# Interface mutations in a minibinder against a bacterial GYD domain-containing protein

The surface covered by the binder on its target, a bacterial GYD domain-containing protein, was largely helical. It presented alanine, leucine and methionine side chains among charged and polar ones, and the 83-residue minibinder faced it with three β-strands and a loop. All structures and binding effects described here were computed, and none of the binders was made or assayed.

Target sequence: MPAFITLVNFTDQGARSIKDSPERFEAYKALAEGLGVTVKSVHWTQGPYDLVLITEGPEEGAMLSALKMAQLGNVRTQTMRGYSASEMRGFVKKLG

Starting binder sequence: MDMEALRRRLREVKRRIKAFSDEIRAHVFRAAKGRVLVMIQLRLKGYPEYKMIVAKDPNGFEAIEKALREAERYRREVERASQ

Each step mutated the current lead, initially the starting binder, and was judged against it.

## Step 1: F29E and M52D

Binder Phe29, in strand 1, rested on target Leu31 and Lys68. Met52, in strand 3, touched target Asp20, Arg24 and Leu72, and its backbone hydrogen-bonded to Asp20. If both mutations went ahead, the prediction ran, the current lead would remain the better binder. The variant could not be placed reliably. Asp52 may have been repelled by target Asp20, although neither mutation was isolated.

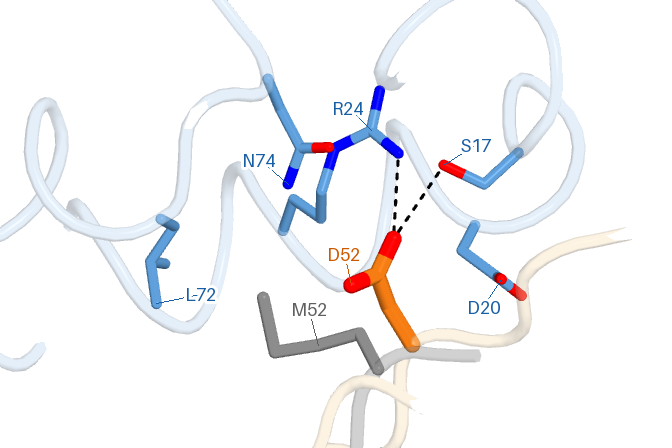
M52D near target Asp20, Arg24 and Leu72, with the old side chain in gray, the new one in orange and target residues in blue. Throughout, dashed lines are the polar contacts of just the one model drawn; the description keeps to bonds found in a majority of the models.

## Step 2: M39Q

Binder Met39, in strand 2, lay against target Ala27, Met69 and Leu72. Introduced into the current lead, M39Q produced a predicted loss in binding. No dependable complex emerged, but glutamine is close to methionine in size, so its polar amide probably suited this hydrophobic patch poorly.

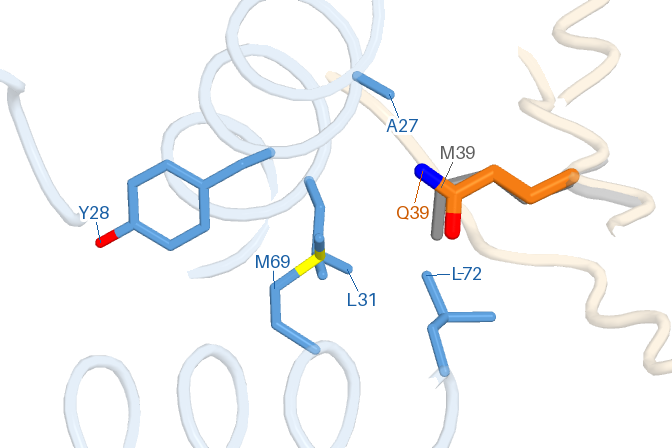
M39Q beside target Ala27, Met69 and Leu72.

## Step 3: H27R, V54Y and K56F

Binder His27, in strand 1, touched target Gln71. In strand 3, Val54 met target Glu23 and Ala27, while Lys56 grazed Ala30. The combination was a predicted loss for binding, and its docking was uncertain. Two new aromatic rings may have crowded the target helix, but a cost from Arg27 was also possible.

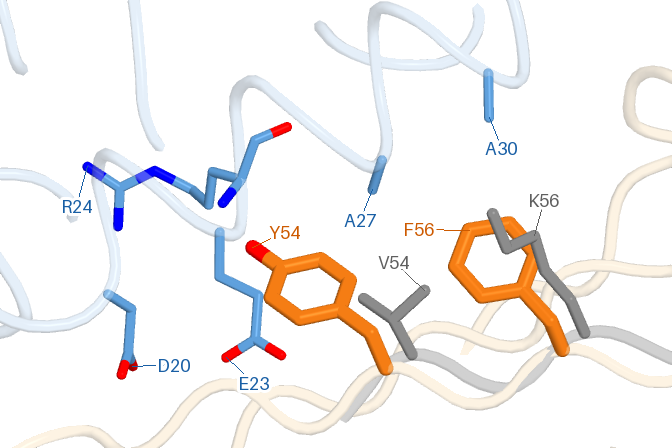
V54Y and K56F with target Glu23, Ala27 and Ala30.

## Step 4: R25L, K51E and V54W

Binder Arg25, in strand 1, hydrogen-bonded to the backbone of target Gln71 and touched Leu72. In strand 3, Lys51 formed a salt bridge with target Asp20, and Val54 met target Glu23 and Ala27. If these mutations were made, the current lead was expected to keep its advantage. The new contacts were unresolved. Charge reversal opposite Asp20, a lost hydrogen bond and the bulk of tryptophan were all plausible costs.

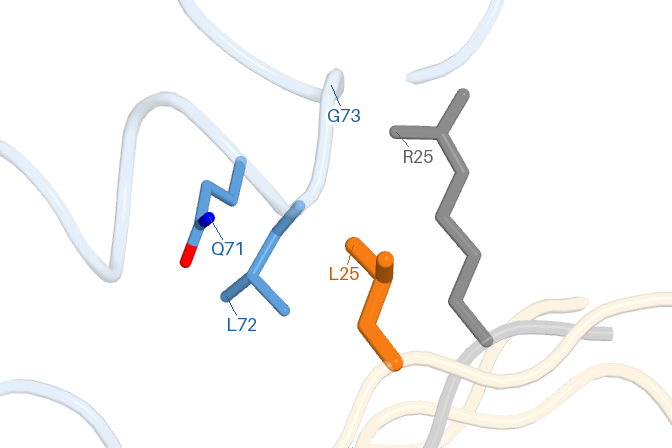
R25L beside target Gln71, Leu72 and Gly73.

## Step 5: A31L and K56L

Binder Ala31, in strand 1, only brushed target Ala30 and Gly34, and binder Lys56 scarcely reached Ala30. Placed in the current lead, the two leucines lowered computed binding. No clear binding geometry was found, though there may have been too little room for branched side chains so near the helix.

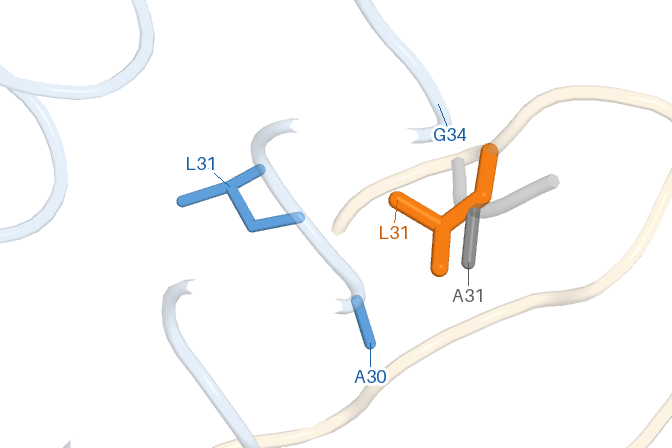
A31L, laid onto the earlier design's pose, near target Ala30, Leu31 and Gly34.

## Step 6: Q41F, Y50R and V54I

Binder Gln41, in strand 2, lay against target Leu72 and hydrogen-bonded to its backbone and to Asn74. Tyr50, in the binder's loop, touched target Gln13, and Val54 met target Glu23 and Ala27. The set was a modelled loss for binding and gave no trustworthy complex. Phenylalanine cannot reproduce an amide's hydrogen bonds, and Arg50 may have been repelled by target Arg16, but these effects were not separated.

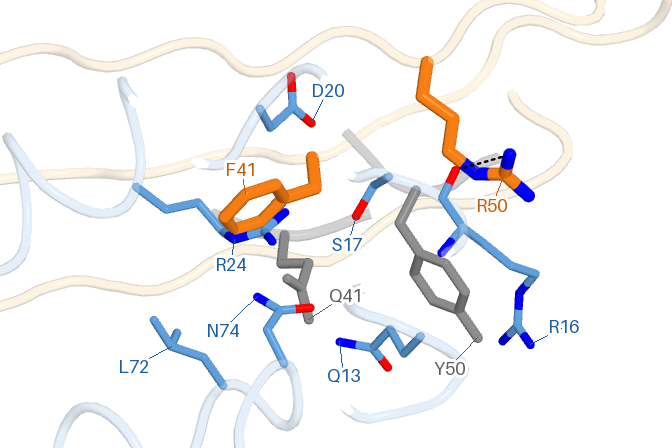
Q41F and Y50R with target Gln13, Arg16, Leu72 and Asn74.

## Step 7: R25M, Y50L and M52K

Binder Arg25 engaged target Gln71 and Leu72, Tyr50 met target Gln13, and Met52 lay among target Asp20, Arg24 and Leu72. If all three were replaced, the current lead was predicted to stay ahead. The variant's placement was doubtful. One possible cause was the positive charge of Lys52 beside target Arg24.

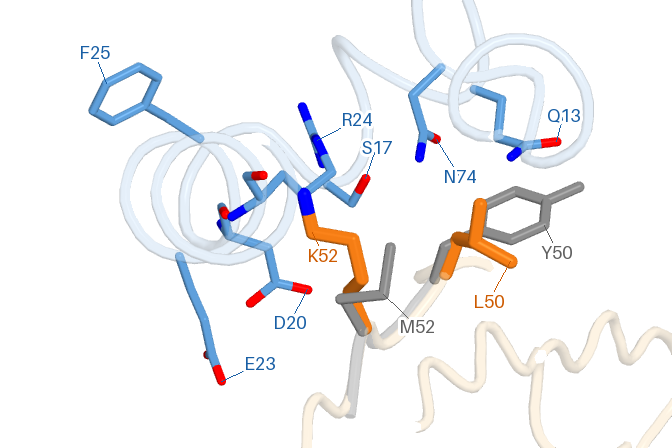
M52K and Y50L, laid onto the earlier design's pose, near target Gln13, Asp20 and Arg24.

## Step 8: Y50F and K51R

Binder Tyr50 leaned on target Gln13, and Lys51 paired with target Asp20. Introduced together, the mutations produced essentially no net change in predicted binding, and the current lead was retained. Phe50 kept the Gln13 contact, whereas Arg51 hardly reached Asp20. Neither the tyrosine hydroxyl nor the salt bridge appeared essential, unless opposing effects had cancelled.

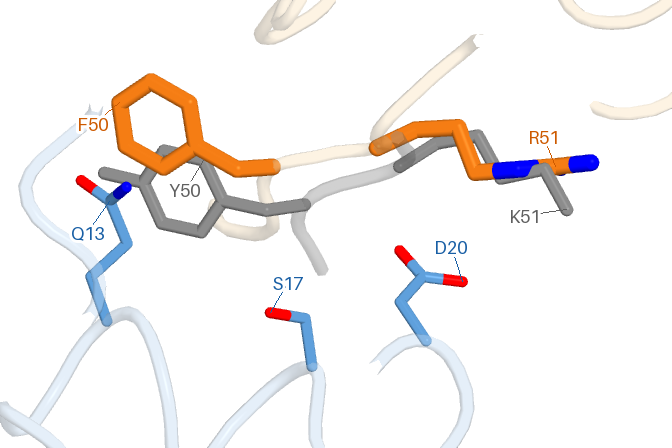
Y50F and K51R with target Gln13, Ser17 and Asp20.

## Step 9: A32G and M52Q

Binder Ala32, in strand 1, touched target Glu33, while Met52 contacted target Asp20, Arg24 and Leu72. The pair was a computed loss for binding, with no well-defined interface. A polar amide at position 52 may have replaced methionine's nonpolar contacts poorly, although this step alone could not apportion the loss.

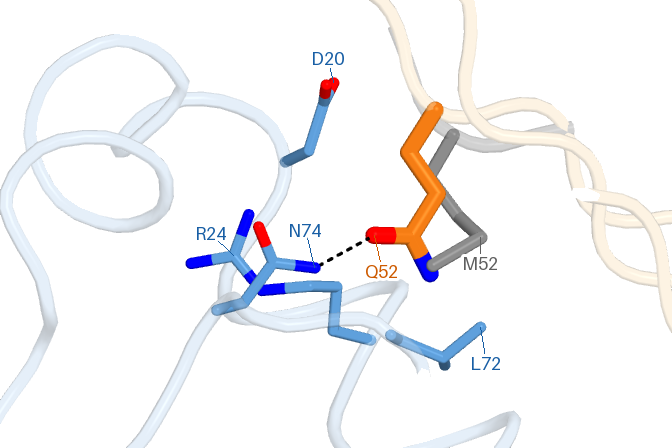
M52Q among target Asp20, Arg24, Leu72 and Asn74.

## Step 10: A32G

Binder Ala32, the neighbour of target Glu33, was next mutated alone. If A32G went ahead, the current lead was predicted to be outperformed, and the variant took its place. Gly32 made a backbone-to-backbone hydrogen bond with target Ala30, and binder His27 gained contact with target Leu72. Removing the methyl group probably let the backbone approach or turn toward the helix. The result also implicated M52Q in the preceding loss.

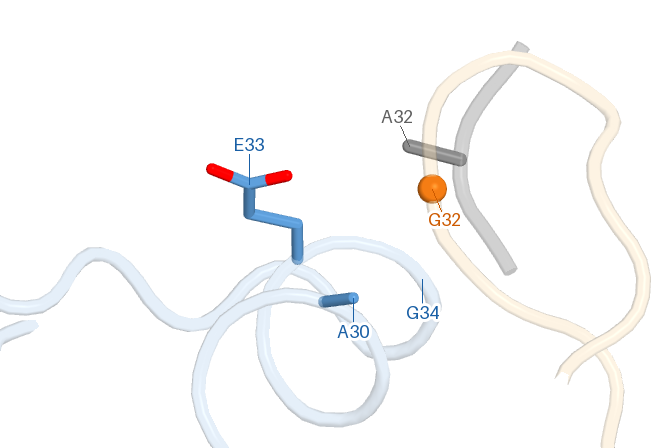
A32G beside target Ala30, Glu33 and Gly34.

## Step 11: L37Y, Q41H and K51A

In the current lead, Leu37 of strand 2 touched target Ala27, Gln41 hydrogen-bonded to target Leu72 and Asn74, and Lys51 paired with target Asp20. Introduced together, the mutations produced a large predicted loss in binding. Contacts could not be assigned with confidence. Crowding by tyrosine may have compounded the disturbance of both polar sites.

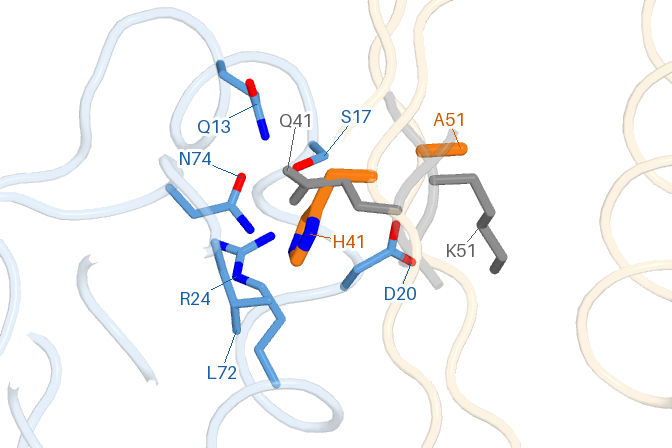
Q41H and K51A with target Asp20, Leu72 and Asn74.

## Step 12: Y50K

Binder Tyr50 now lay across target Gln13, Arg16 and Ser17. Y50K was a predicted loss for binding. Although the variant's geometry was unsettled, a likely explanation was that it exchanged a broad, uncharged contact surface for a positive charge near target Arg16.

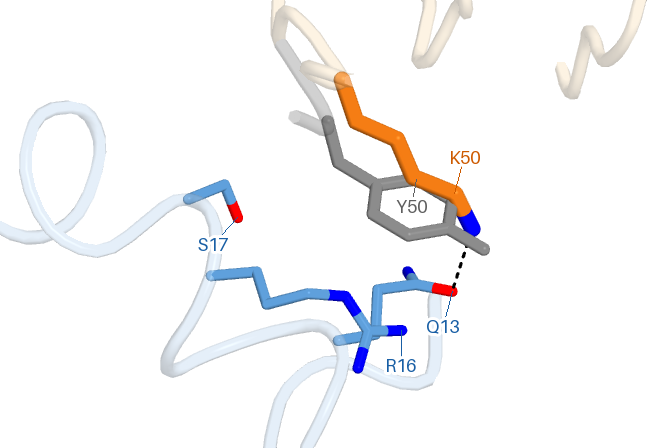
Y50K near target Gln13, Arg16 and Ser17.

## Step 13: M52F and V54S

Binder Met52 contacted target Asp20 and Arg24, and its strand 3 neighbour Val54 met target Glu23 and Ala27. If both were mutated, the current lead was expected to be outperformed by a wide margin, so both changes were carried forward.

Phe52 preserved methionine's contacts, including the backbone hydrogen bond to Asp20, and also reached target Glu23, Ala27 and Leu72. Ser54 hydrogen-bonded to Glu23. Elsewhere, binder Gln41 settled against target Leu72 and binder Lys56 against target Ala30, while binder His27 lost touch with target Gln71 and Leu72. The ring probably filled the space between the target's helices more completely, perhaps helped by the smaller serine, but the credit belonged to the pair.

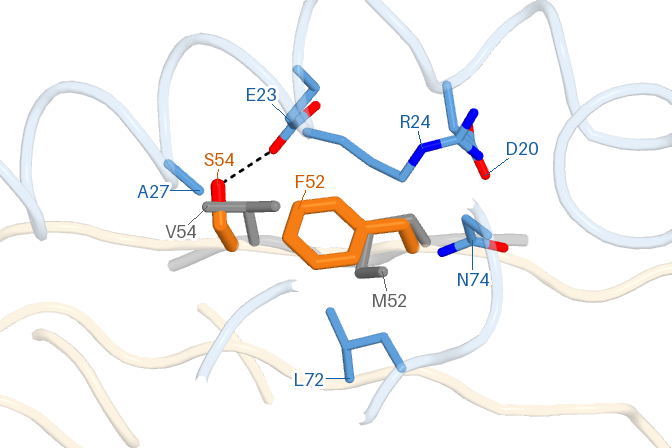
M52F and V54S with target Asp20, Glu23, Arg24, Ala27 and Leu72.

## Step 14: L37W, F52N and K56H

Binder Leu37 touched target Ala27 and Leu31, Phe52 spanned the site from target Asp20 to Leu72, and Lys56 rested on target Ala30. Brought into the current lead, the mutations caused a large drop in computed binding. No credible arrangement was obtained. Asparagine presumably left the ring's space underfilled, and tryptophan may have been too large at position 37.

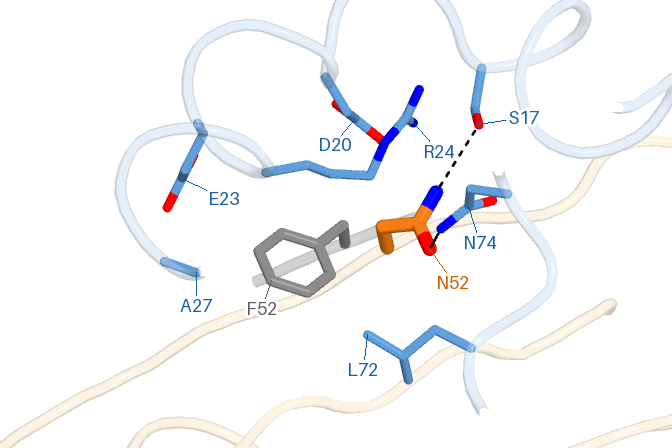
F52N among target Asp20, Glu23, Arg24, Ala27 and Leu72.

## Step 15: R25E and F52H

Binder Arg25 hydrogen-bonded to the backbone of target Gln71 and shared target Leu72 with Phe52, which also touched target Asp20, Glu23, Arg24 and Ala27. The pair was a large predicted loss for binding. Glu25 lost the hydrogen bond and only skimmed Gln71 and Leu72. His52 kept its charged neighbours but no longer reached Ala27 or Leu72. This suggested that position 52 needed hydrophobic bulk more than simply a ring, though Glu25 may have shared the blame.

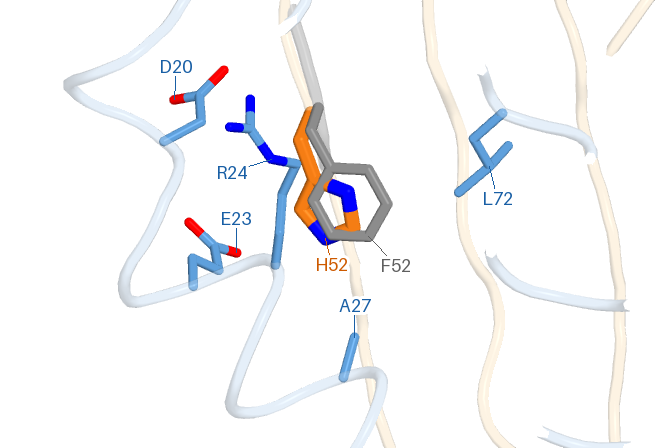
F52H with target Asp20, Glu23, Arg24, Ala27 and Leu72.

## Step 16: S54N

Binder Ser54 hydrogen-bonded to target Glu23. If S54N went ahead, the current lead was predicted to remain the better binder. Asn54 kept that bond and added contact with target Ala27, while binder Lys56 parted from target Ala30. This exchange did not clearly explain the loss, but the larger residue may have nudged strand 3 off the helix.

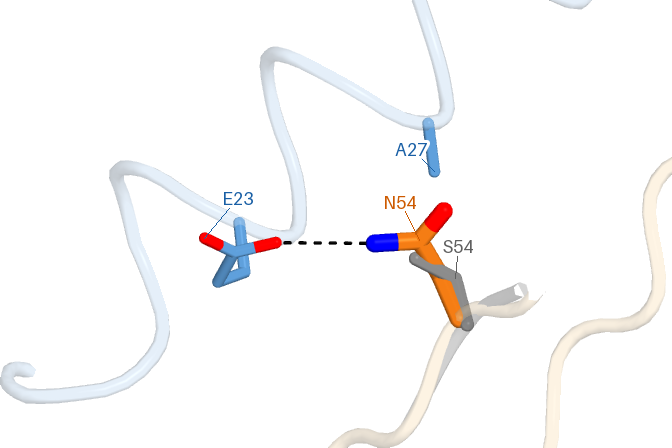
S54N beside target Glu23 and Ala27.

## Step 17: F29H, R30P and Y50V

In binder strand 1, Phe29 rested on target Leu31 and Lys68, and Arg30 made glancing contact with target Leu31 and Gly34. Tyr50, in the loop, touched target Gln13. Introduced into the current lead, the three mutations produced a predicted gain in binding and were adopted.

His29 retained both contacts and added a hydrogen bond to Lys68. Pro30 remained marginal, and Val50 still touched Gln13. The new bond may have helped, as may proline's restriction of the backbone, but no mutation was examined alone.

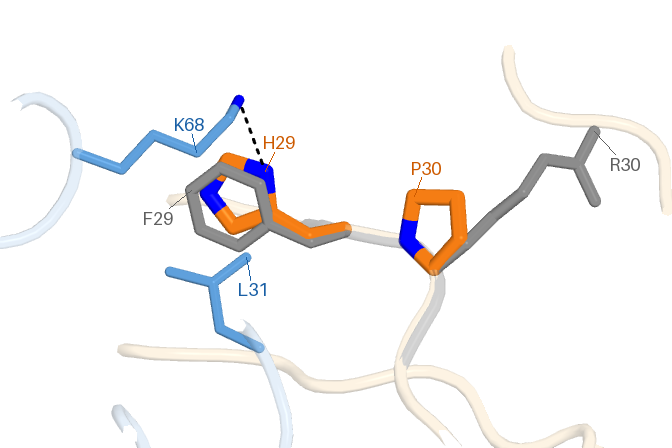
F29H and R30P near target Leu31 and Lys68.

## Step 18: H29E

Binder His29 lay against target Leu31 and Lys68 and hydrogen-bonded to the latter. H29E was approximately binding-neutral in the prediction and was not kept. Glu29 touched both residues and formed a salt bridge with Lys68. The attraction may have been offset by the cost of stripping water from the carboxylate.

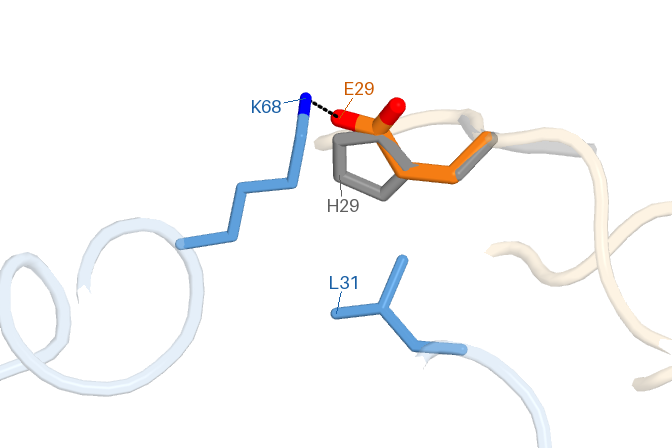
H29E beside target Leu31 and Lys68.

## The binder carrying F29H, R30P, A32G, Y50V, M52F and V54S

The best design overall combined the mutations of steps 10, 13 and 17. It had a confidently modelled interface and was predicted to bind far better than the starting binder.

Final binder sequence: MDMEALRRRLREVKRRIKAFSDEIRAHVHPAGKGRVLVMIQLRLKGYPEVKFISAKDPNGFEAIEKALREAERYRREVERASQ

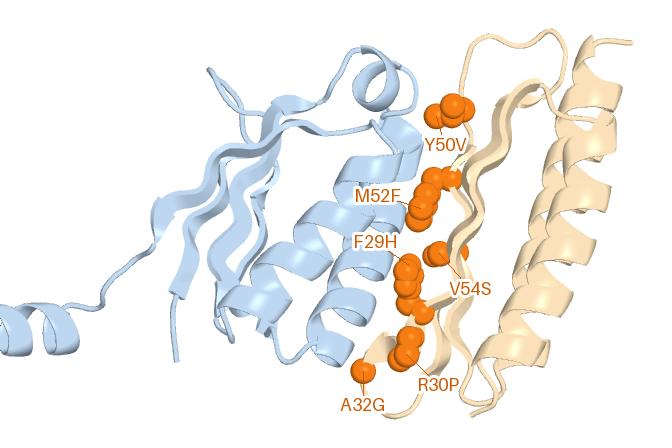
The whole final complex, with the target in pale blue, the binder in pale orange and side chains that differ from the start as orange spheres.

The predictions favored a hydrophobic centre, with binder Leu37, Met39 and Phe52 covering target Ala27, Leu31, Met69 and Leu72. Close to the helix they favored small residues: Gly32, whose backbone bonded to target Ala30, and Ser54, which accompanied Phe52 and bonded to target Glu23.

Around this centre, binder position 29 accepted histidine or glutamate as a partner for target Lys68, and position 50 accepted uncharged tyrosine, phenylalanine or valine against target Gln13. The favored design also retained Gln41 for hydrogen bonds to target Leu72 and Asn74, Arg25 against target Leu72, and Lys51 opposite target Asp20, although these were only ever changed alongside other residues.

In the binder, the predictions argued most directly against glutamine at 39 or 52, lysine at 50 and asparagine at 54. Less directly, the combined mutations discouraged other polar or charged residues at 52, and added bulk at 31, 37 and 54.